# Substitutions in an antibody Fv designed against an archaeal DUF4872 protein

The target was a DUF4872 domain-containing protein from Archaea.

Target sequence (residues cited without a prefix): MPTKMLKNAASNLLRSVPPQNAFYFYRAMGAPTGAAARNLPDFLGIINTIDITSLQFHLGRGDFENWVKMLGDNTLAKQLAGLKDKQLRGEQLRSELVDAVKARLTTLQKTSP

Starting Fv (heavy chain H: and light chain L:, each numbered sequentially): VH: QVQLQESGPGLVKPSETLSLTCTVSGFSISDNNWHWVRQAPGKGLEWLGVIKNAGRTEYNTPFTSRLTISVDTSKNQFSLKLSSVTAADTAVYYCAREGTQALDHWGQGTLVTVSS VL: EIVLTQSPDFQSVTPKEKVTITCRASQSVYSELHWYQQKPDQSPKLLIKHAKTLESGIPSRFSGSGSGTDFTLTINSLEAEDAATYYCQQSFGSPLTFGQGTKLEIK

The predicted pose of the binder on its target:
Amino acid sequence: MPTKMLKNAASNLLRSVPPQNAFYFYRAMGAPTGAAARNLPDFLGIINTIDITSLQFHLGRGDFENWVKMLGDNTLAKQLAGLKDKQLRGEQLRSELVDAVKARLTTLQKTSP
Amino acid sequence: QVQLQESGPGLVKPSETLSLTCTVSGFSISDNNWHWVRQAPGKGLEWLGVIKNAGRTEYNTPFTSRLTISVDTSKNQFSLKLSSVTAADTAVYYCAREGTQALDHWGQGTLVTVSS
Amino acid sequence: EIVLTQSPDFQSVTPKEKVTITCRASQSVYSELHWYQQKPDQSPKLLIKHAKTLESGIPSRFSGSGSGTDFTLTINSLEAEDAATYYCQQSFGSPLTFGQGTKLEIK
Repeated sequence: MPTKMLKNAASNLLRSVPPQNAFYFYRAMGAPTGAAARNLPDFLGIINTIDITSLQFHLGRGDFENWVKMLGDNTLAKQLAGLKDKQLRGEQLRSELVDAVKARLTTLQKTSP
Repeated sequence: QVQLQESGPGLVKPSETLSLTCTVSGFSISDNNWHWVRQAPGKGLEWLGVIKNAGRTEYNTPFTSRLTISVDTSKNQFSLKLSSVTAADTAVYYCAREGTQALDHWGQGTLVTVSS
Repeated sequence: EIVLTQSPDFQSVTPKEKVTITCRASQSVYSELHWYQQKPDQSPKLLIKHAKTLESGIPSRFSGSGSGTDFTLTINSLEAEDAATYYCQQSFGSPLTFGQGTKLEIK
């Protein structure tokens, strides 16, 4: 019941947002990477390859969970917020973040027309 | 420079356990995910499984009851045990490193033959 | 399980020709598709990651394209040393899966 999603809800979570609502990746305060995600698939592609310092910077600030919450995905937001407590190292940090997003996209893909 | 080397017996009897070790040099095993992949003679590549953060494992469906992947951080090694082997398990076994989701470093491979 | 189907299974080609190998996924893998080269009696070698990104040290005659379900590996101006079997592999879903392989022979 709570795990079943209406087709319209899944499509909404997969939508592209306008540039003003996109997620812009930084390495540190004032250090943009030039990468931006306008939807969850863009986000997956970028987190797979971007410098690990950008992932640490944004995760530590809560930027990822806040952005996916803005998309309306509270389930994914809670998962991302939980990653801060795992003391992840190197590429294992990226792997856990990517795994969460892949699992969510798999669920949304199955319920989307 | 990252290097991976498989080691273990090249001949295993049917019904016994195939046991292999991958020794990692040039990089800490704690910083990546590590995979086993095999290739039967003349056949394609078959993913067996991965060991991830905190010893979490994922195994390919046919192997979930027979396969164990483990890590020994003090030796910078990870291992494969495949129980109850048959001739169908004869293959070259590769260990591989996951870098940015792709398998960017592979061992040389070791042939394991399952025969009486 | 995500099935990857490569085409062709086998191709015999002349050096300096352009070669195209395709990989079709049974469901979207977004850009999480990688290409490997395996020469006889050798380990696979990563060529292309995330559909389009050339791995360091790989010649620029190799390129990748596609997203979603349809992917292409292109070899521009084929060299004799490119005789090998080529595999696509997806990392989006678990279990990870490989295509059946495409063998290139060179004349």

All structures and outcomes were computed, with no assay behind any comparison.

## H:S30Y

H:Ser30, in CDR-H1, grazed Arg89 and Gln92 of the target. The tyrosine mutant was predicted to be about as tight a binder as the starting design, which remained the current lead. H:Tyr30 lay against Arg89 and formed a backbone hydrogen bond with Gln92, but these contacts brought no evident benefit.

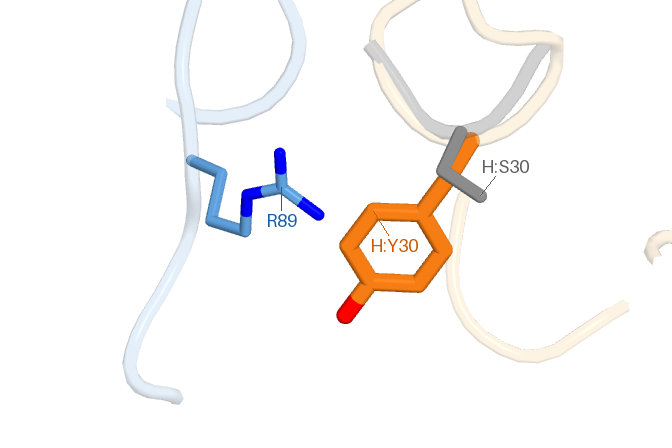
H:S30Y beside Arg89, with the old side chain gray, the new one orange and the target residue blue. The close-ups each come from a single predicted structure, whose polar contacts are dashed; the text follows the consensus of the predictions, so the two can differ.

## H:Q101S

H:Gln101, in CDR-H3, rested on Val98 and hydrogen-bonded to Lys102. Serine was predicted to leave the Fv better able to bind, and this mutant became the current lead. H:Ser101 hydrogen-bonded to Asn48 instead, suggesting that a short polar side chain suited this site better than a long, flexible one.

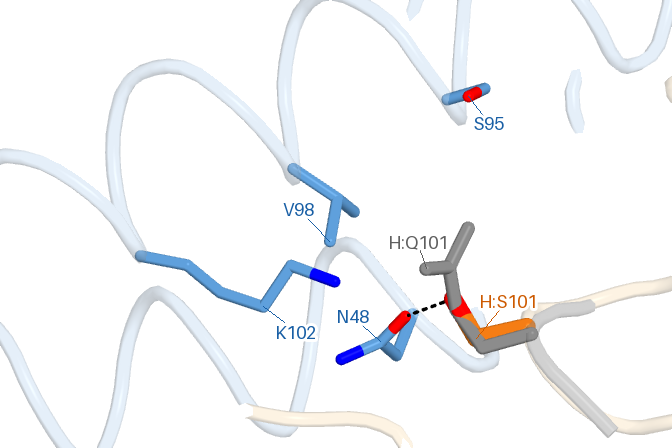
H:Q101S with Asn48, Ser95, Val98 and Lys102.

## H:N53F, H:G99Y and L:T53L

H:Asn53 (CDR-H2) contacted Leu88 and Gln92, H:Gly99 (CDR-H3) just reached Glu91, and L:Thr53 (CDR-L2) had no consistent partner. Introduced together into the current lead, the substitutions produced a gain in predicted binding and were carried forward. H:Phe53 spread across Lys86, Leu88, Gln92 and Glu96, H:Tyr99 packed against Glu91, and L:Leu53 met Thr49. The larger side chains probably buried more nonpolar surface, although no single substitution could be credited.

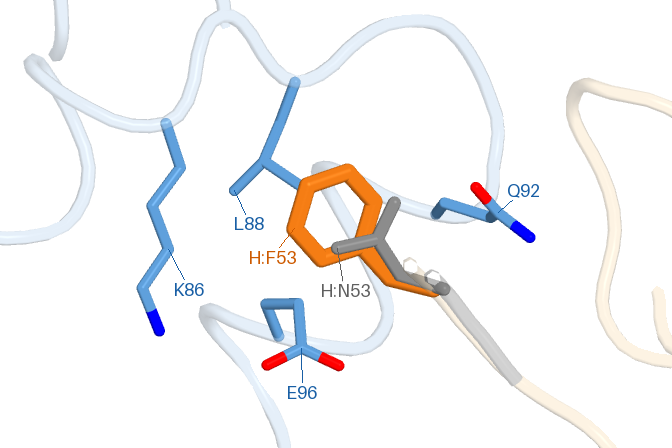
H:N53F with Lys86, Leu88, Gln92 and Glu96.

## L:S91T

L:Ser91, in CDR-L3, made a backbone hydrogen bond with Lys102. Were threonine adopted, the target was expected to be held about equally tightly, so the current lead was unchanged. The bond persisted, and the extra methyl group found no new target contact.

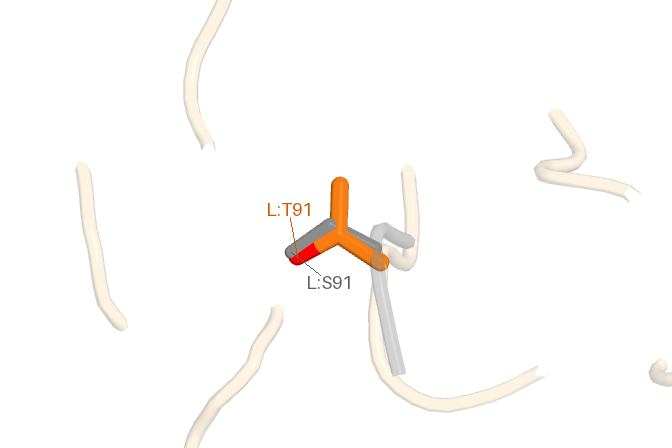
L:S91T, with no target residue near enough to be drawn.

## H:S30T

In the current lead, H:Ser30 only brushed Gln92. Predicted affinity following H:S30T was roughly maintained, and serine was retained. Threonine made no lasting contact with the target, which suggested that the original touch mattered little.

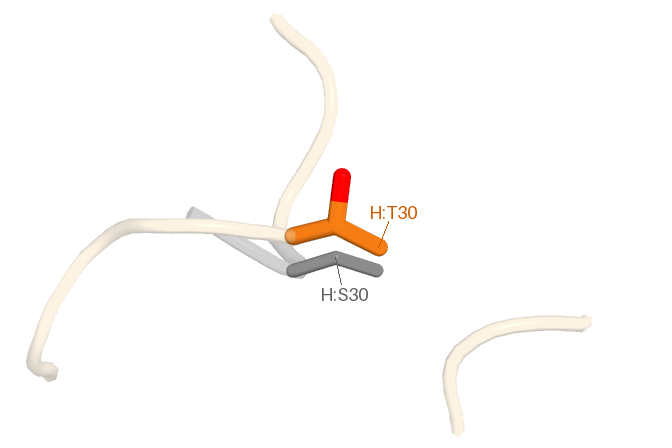
H:S30T, with no target residue within drawing range.

## L:S28E

L:Ser28, in CDR-L1, made marginal contact with Gln109. When glutamate was evaluated, the resulting Fv was modelled to bind about as tightly as the current lead and was not kept. L:Glu28 lay more fully against Gln109, but contact between these polar side chains apparently added little.

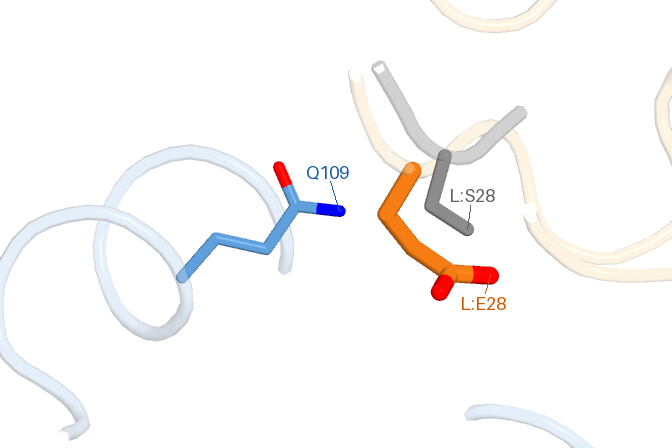
L:S28E beside Gln109.

## H:N32L, H:Y99R and L:E32H

H:Asn32 (CDR-H1) and H:Tyr99 both leaned on Glu91, and H:Asn32 also had a backbone hydrogen bond with Gln92. L:Glu32 (CDR-L1) hydrogen-bonded to Asn48. The combined substitutions were predicted to leave the Fv far less able to bind than the current lead and were discarded.

H:Leu32 stayed against Glu91 but lost the Gln92 bond, H:Arg99 scarcely met Glu91, and L:His32 exchanged the Asn48 bond for packing against Leu44. H:Asp31 also lost its main-chain hydrogen bonds to Glu91 and Gln92, while H:Ser30 gained a backbone bond with Gln92 and H:Phe53 traded Lys86 for Ser95. Disruption of the CDR-H1 hydrogen bonds was a plausible cause, but the individual effects could not be separated.

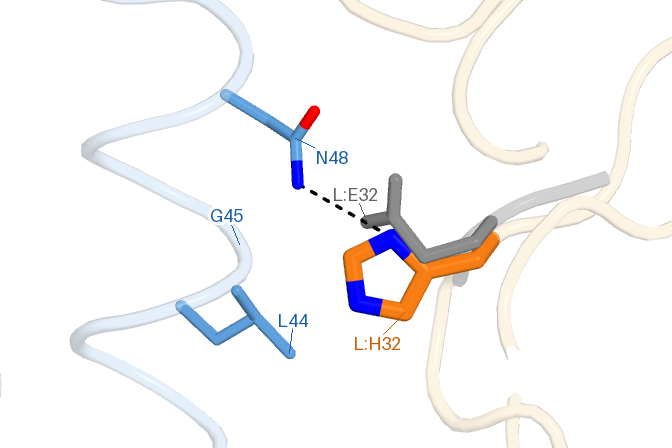
L:E32H with Leu44, Gly45 and Asn48.

## L:S91Q

L:Ser91 still had its backbone hydrogen bond with Lys102. Placed in the current lead, glutamine produced a gain in computed binding and was carried forward. L:Gln91 kept the same bond, while packing appeared elsewhere, between H:Asp31 and Arg89 and between H:Ser101 and Asn48. The glutamine's own target contacts did not explain the gain, which may have come from a small adjustment of the loops.

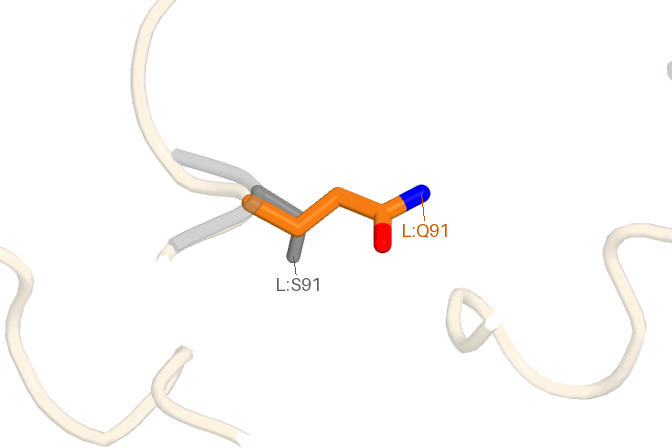
L:S91Q, with no target residue close enough to be shown.

## H:R56E

H:Arg56, in CDR-H2, formed a salt bridge with Glu96. Were glutamate adopted, the target was expected to be held more weakly, so the current lead kept arginine. H:Glu56 had no stable partner, and H:Asp31 lost its Arg89 packing and its main-chain bonds to Glu91 and Gln92. New contacts from H:Ser30 to Gln92 and from L:Glu32 to Leu44 did not compensate. The charge reversal probably replaced attraction with repulsion near the acidic Glu96 and Asp99.

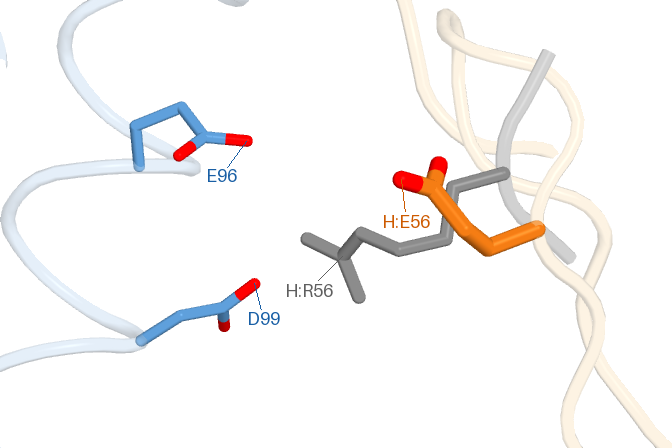
H:R56E with Glu96 and Asp99.

## H:S30Y, H:F53W and L:L53N

H:Ser30 now made no regular contact, H:Phe53 covered Lys86, Leu88, Gln92 and Glu96, and L:Leu53 rested on Thr49. With the current lead as reference, predicted affinity following these substitutions decreased, and the mutant was set aside.

H:Tyr30 again engaged Arg89 and Gln92, and H:Trp53 reached the same residues as phenylalanine. L:Asn53 only skimmed Thr49, and H:Asp31 lost its packing against Arg89. Because H:S30Y had been neutral in the starting design, the bulkier ring or the loss of leucine seemed likelier causes, though neither was tested alone.

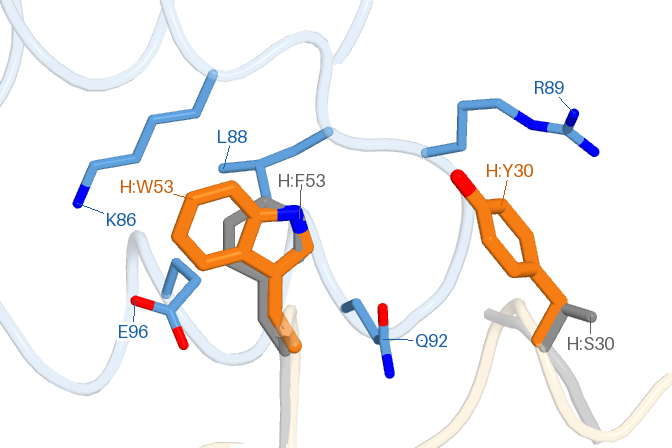
H:F53W and H:S30Y with Lys86, Leu88, Arg89, Gln92 and Glu96.

## H:Y99H

H:Tyr99 lay against Glu91. The histidine mutant was computed to be about as tight a binder as the current lead, which kept tyrosine. H:His99 preserved the Glu91 contact, although the packing of H:Asp31 against Arg89 was lost. Either ring seemed able to offer Glu91 a flat surface.

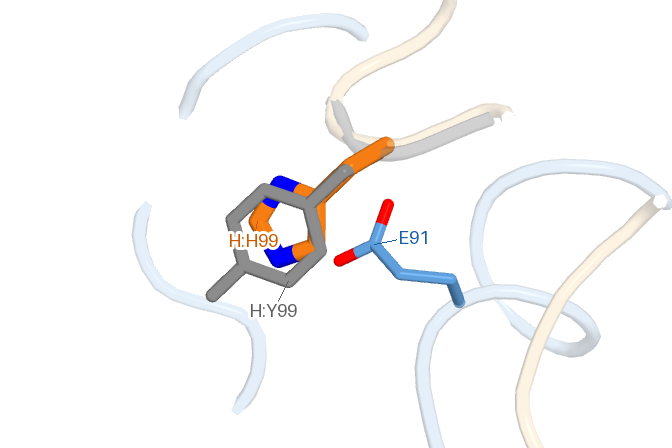
H:Y99H beside Glu91.

## L:E32V

L:Glu32 was hydrogen-bonded to Asn48. Valine was predicted to leave the Fv about as able to bind as the current lead and was not taken up. L:Val32 touched Leu44 and Asn48 only lightly, and H:Ser101 lost its packing against Asn48. The glutamate's hydrogen bond therefore appeared dispensable, perhaps because it only repaid the cost of stripping water from a charged group.

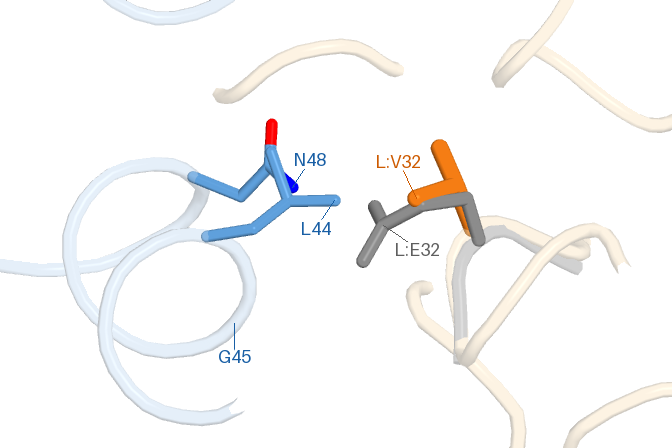
L:E32V with Leu44, Gly45 and Asn48.

## H:N33S

H:Asn33, in CDR-H1, hydrogen-bonded to Ser95. Introduced into the current lead, serine produced a loss in predicted binding and was rejected. H:Ser33 hardly reached Ser95, and H:Asp31 lost its packing and salt bridge with Arg89 and its main-chain bond to Glu91. H:Phe53 gained contact with Glu91 and Ser95, and L:Gln27 hydrogen-bonded to Gln109, without offsetting the loss. Serine was probably too short to keep a bond that helped position CDR-H1.

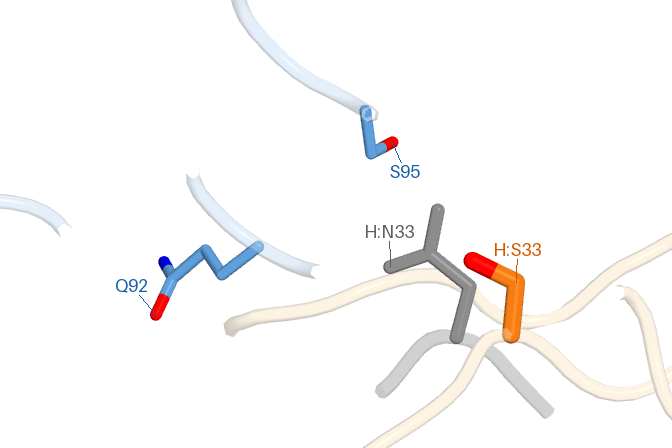
H:N33S with Gln92 and Ser95.

## H:D31N

H:Asp31, in CDR-H1, packed against Arg89, formed a salt bridge with it, and made main-chain hydrogen bonds to Glu91 and Gln92. With asparagine in its place, the target was expected to be held about equally tightly, and the current lead stood. H:Asn31 kept everything except the salt bridge, suggesting that the charge was not essential.

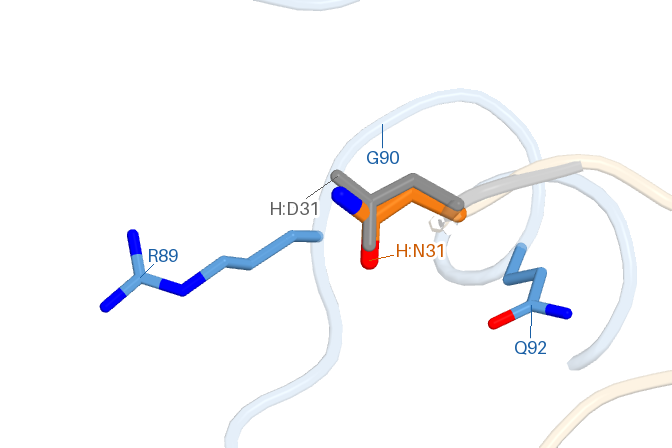
H:D31N with Arg89, Gly90 and Gln92.

## H:D31Q

H:Asp31, with the same contacts to Arg89, Glu91 and Gln92, was replaced by the longer glutamine. Modelled affinity relative to the current lead was approximately maintained, and aspartate stayed. H:Gln31 lacked the salt bridge but lay against Arg89 and Gly90 and retained the main-chain bonds. As with asparagine, backbone placement seemed to matter more than charge.

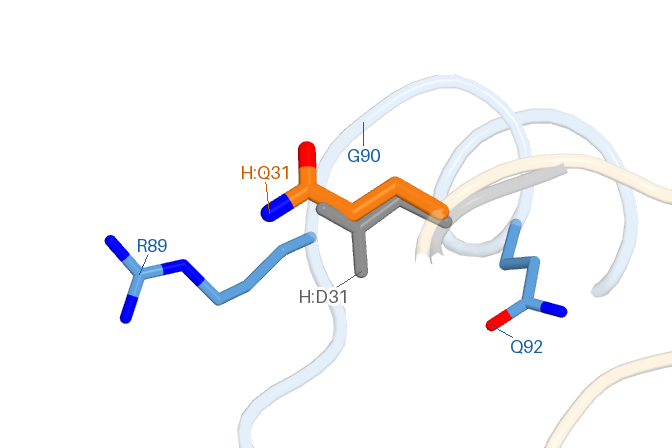
H:D31Q with Arg89, Gly90 and Gln92.

## Final design: H:N53F, H:G99Y, H:Q101S, L:T53L and L:S91Q

The best design overall carried these five substitutions. It was predicted to bind far better than the starting Fv, and its interface was modelled with confidence.

Final sequence: VH: QVQLQESGPGLVKPSETLSLTCTVSGFSISDNNWHWVRQAPGKGLEWLGVIKFAGRTEYNTPFTSRLTISVDTSKNQFSLKLSSVTAADTAVYYCAREYTSALDHWGQGTLVTVSS VL: EIVLTQSPDFQSVTPKEKVTITCRASQSVYSELHWYQQKPDQSPKLLIKHAKLLESGIPSRFSGSGSGTDFTLTINSLEAEDAATYYCQQQFGSPLTFGQGTKLEIK

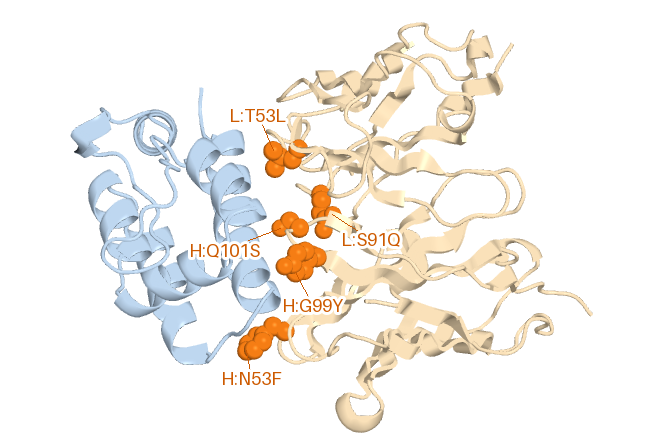
The final complex, with the target pale blue, the Fv pale orange and the side chains that differ from the start as orange spheres.

## What the predictions favored

The predictions favored a heavy chain seated along the target from Lys86 to Asp99. The clearest preferences were for an amide at H:33 that reached Ser95 and a positive side chain at H:56 facing Glu96. At H:31, aspartate, asparagine and glutamine all served, each preserving the main-chain bonds to Glu91 and Gln92.

Phenylalanine at H:53, a ring at H:99 and leucine at L:53 were favored as a group, with tyrosine and histidine comparable at H:99. Serine at H:101, bonded to Asn48, and glutamine at L:91 each improved predicted binding alone. The salt bridge from H:Lys52 to Asp99 and the packing of L:Tyr30, L:His50 and L:Phe92 appeared in both the starting and final designs, but their importance was not tested.

The predictions argued against an acidic residue at H:56, shortening H:33 to serine, and the combinations H:S30Y/H:F53W/L:L53N and especially H:N32L/H:Y99R/L:E32H. Most of these also broke main-chain bonding at H:Asp31, which suggested that the placement of CDR-H1 was more valuable than extra contact at H:30 or L:28.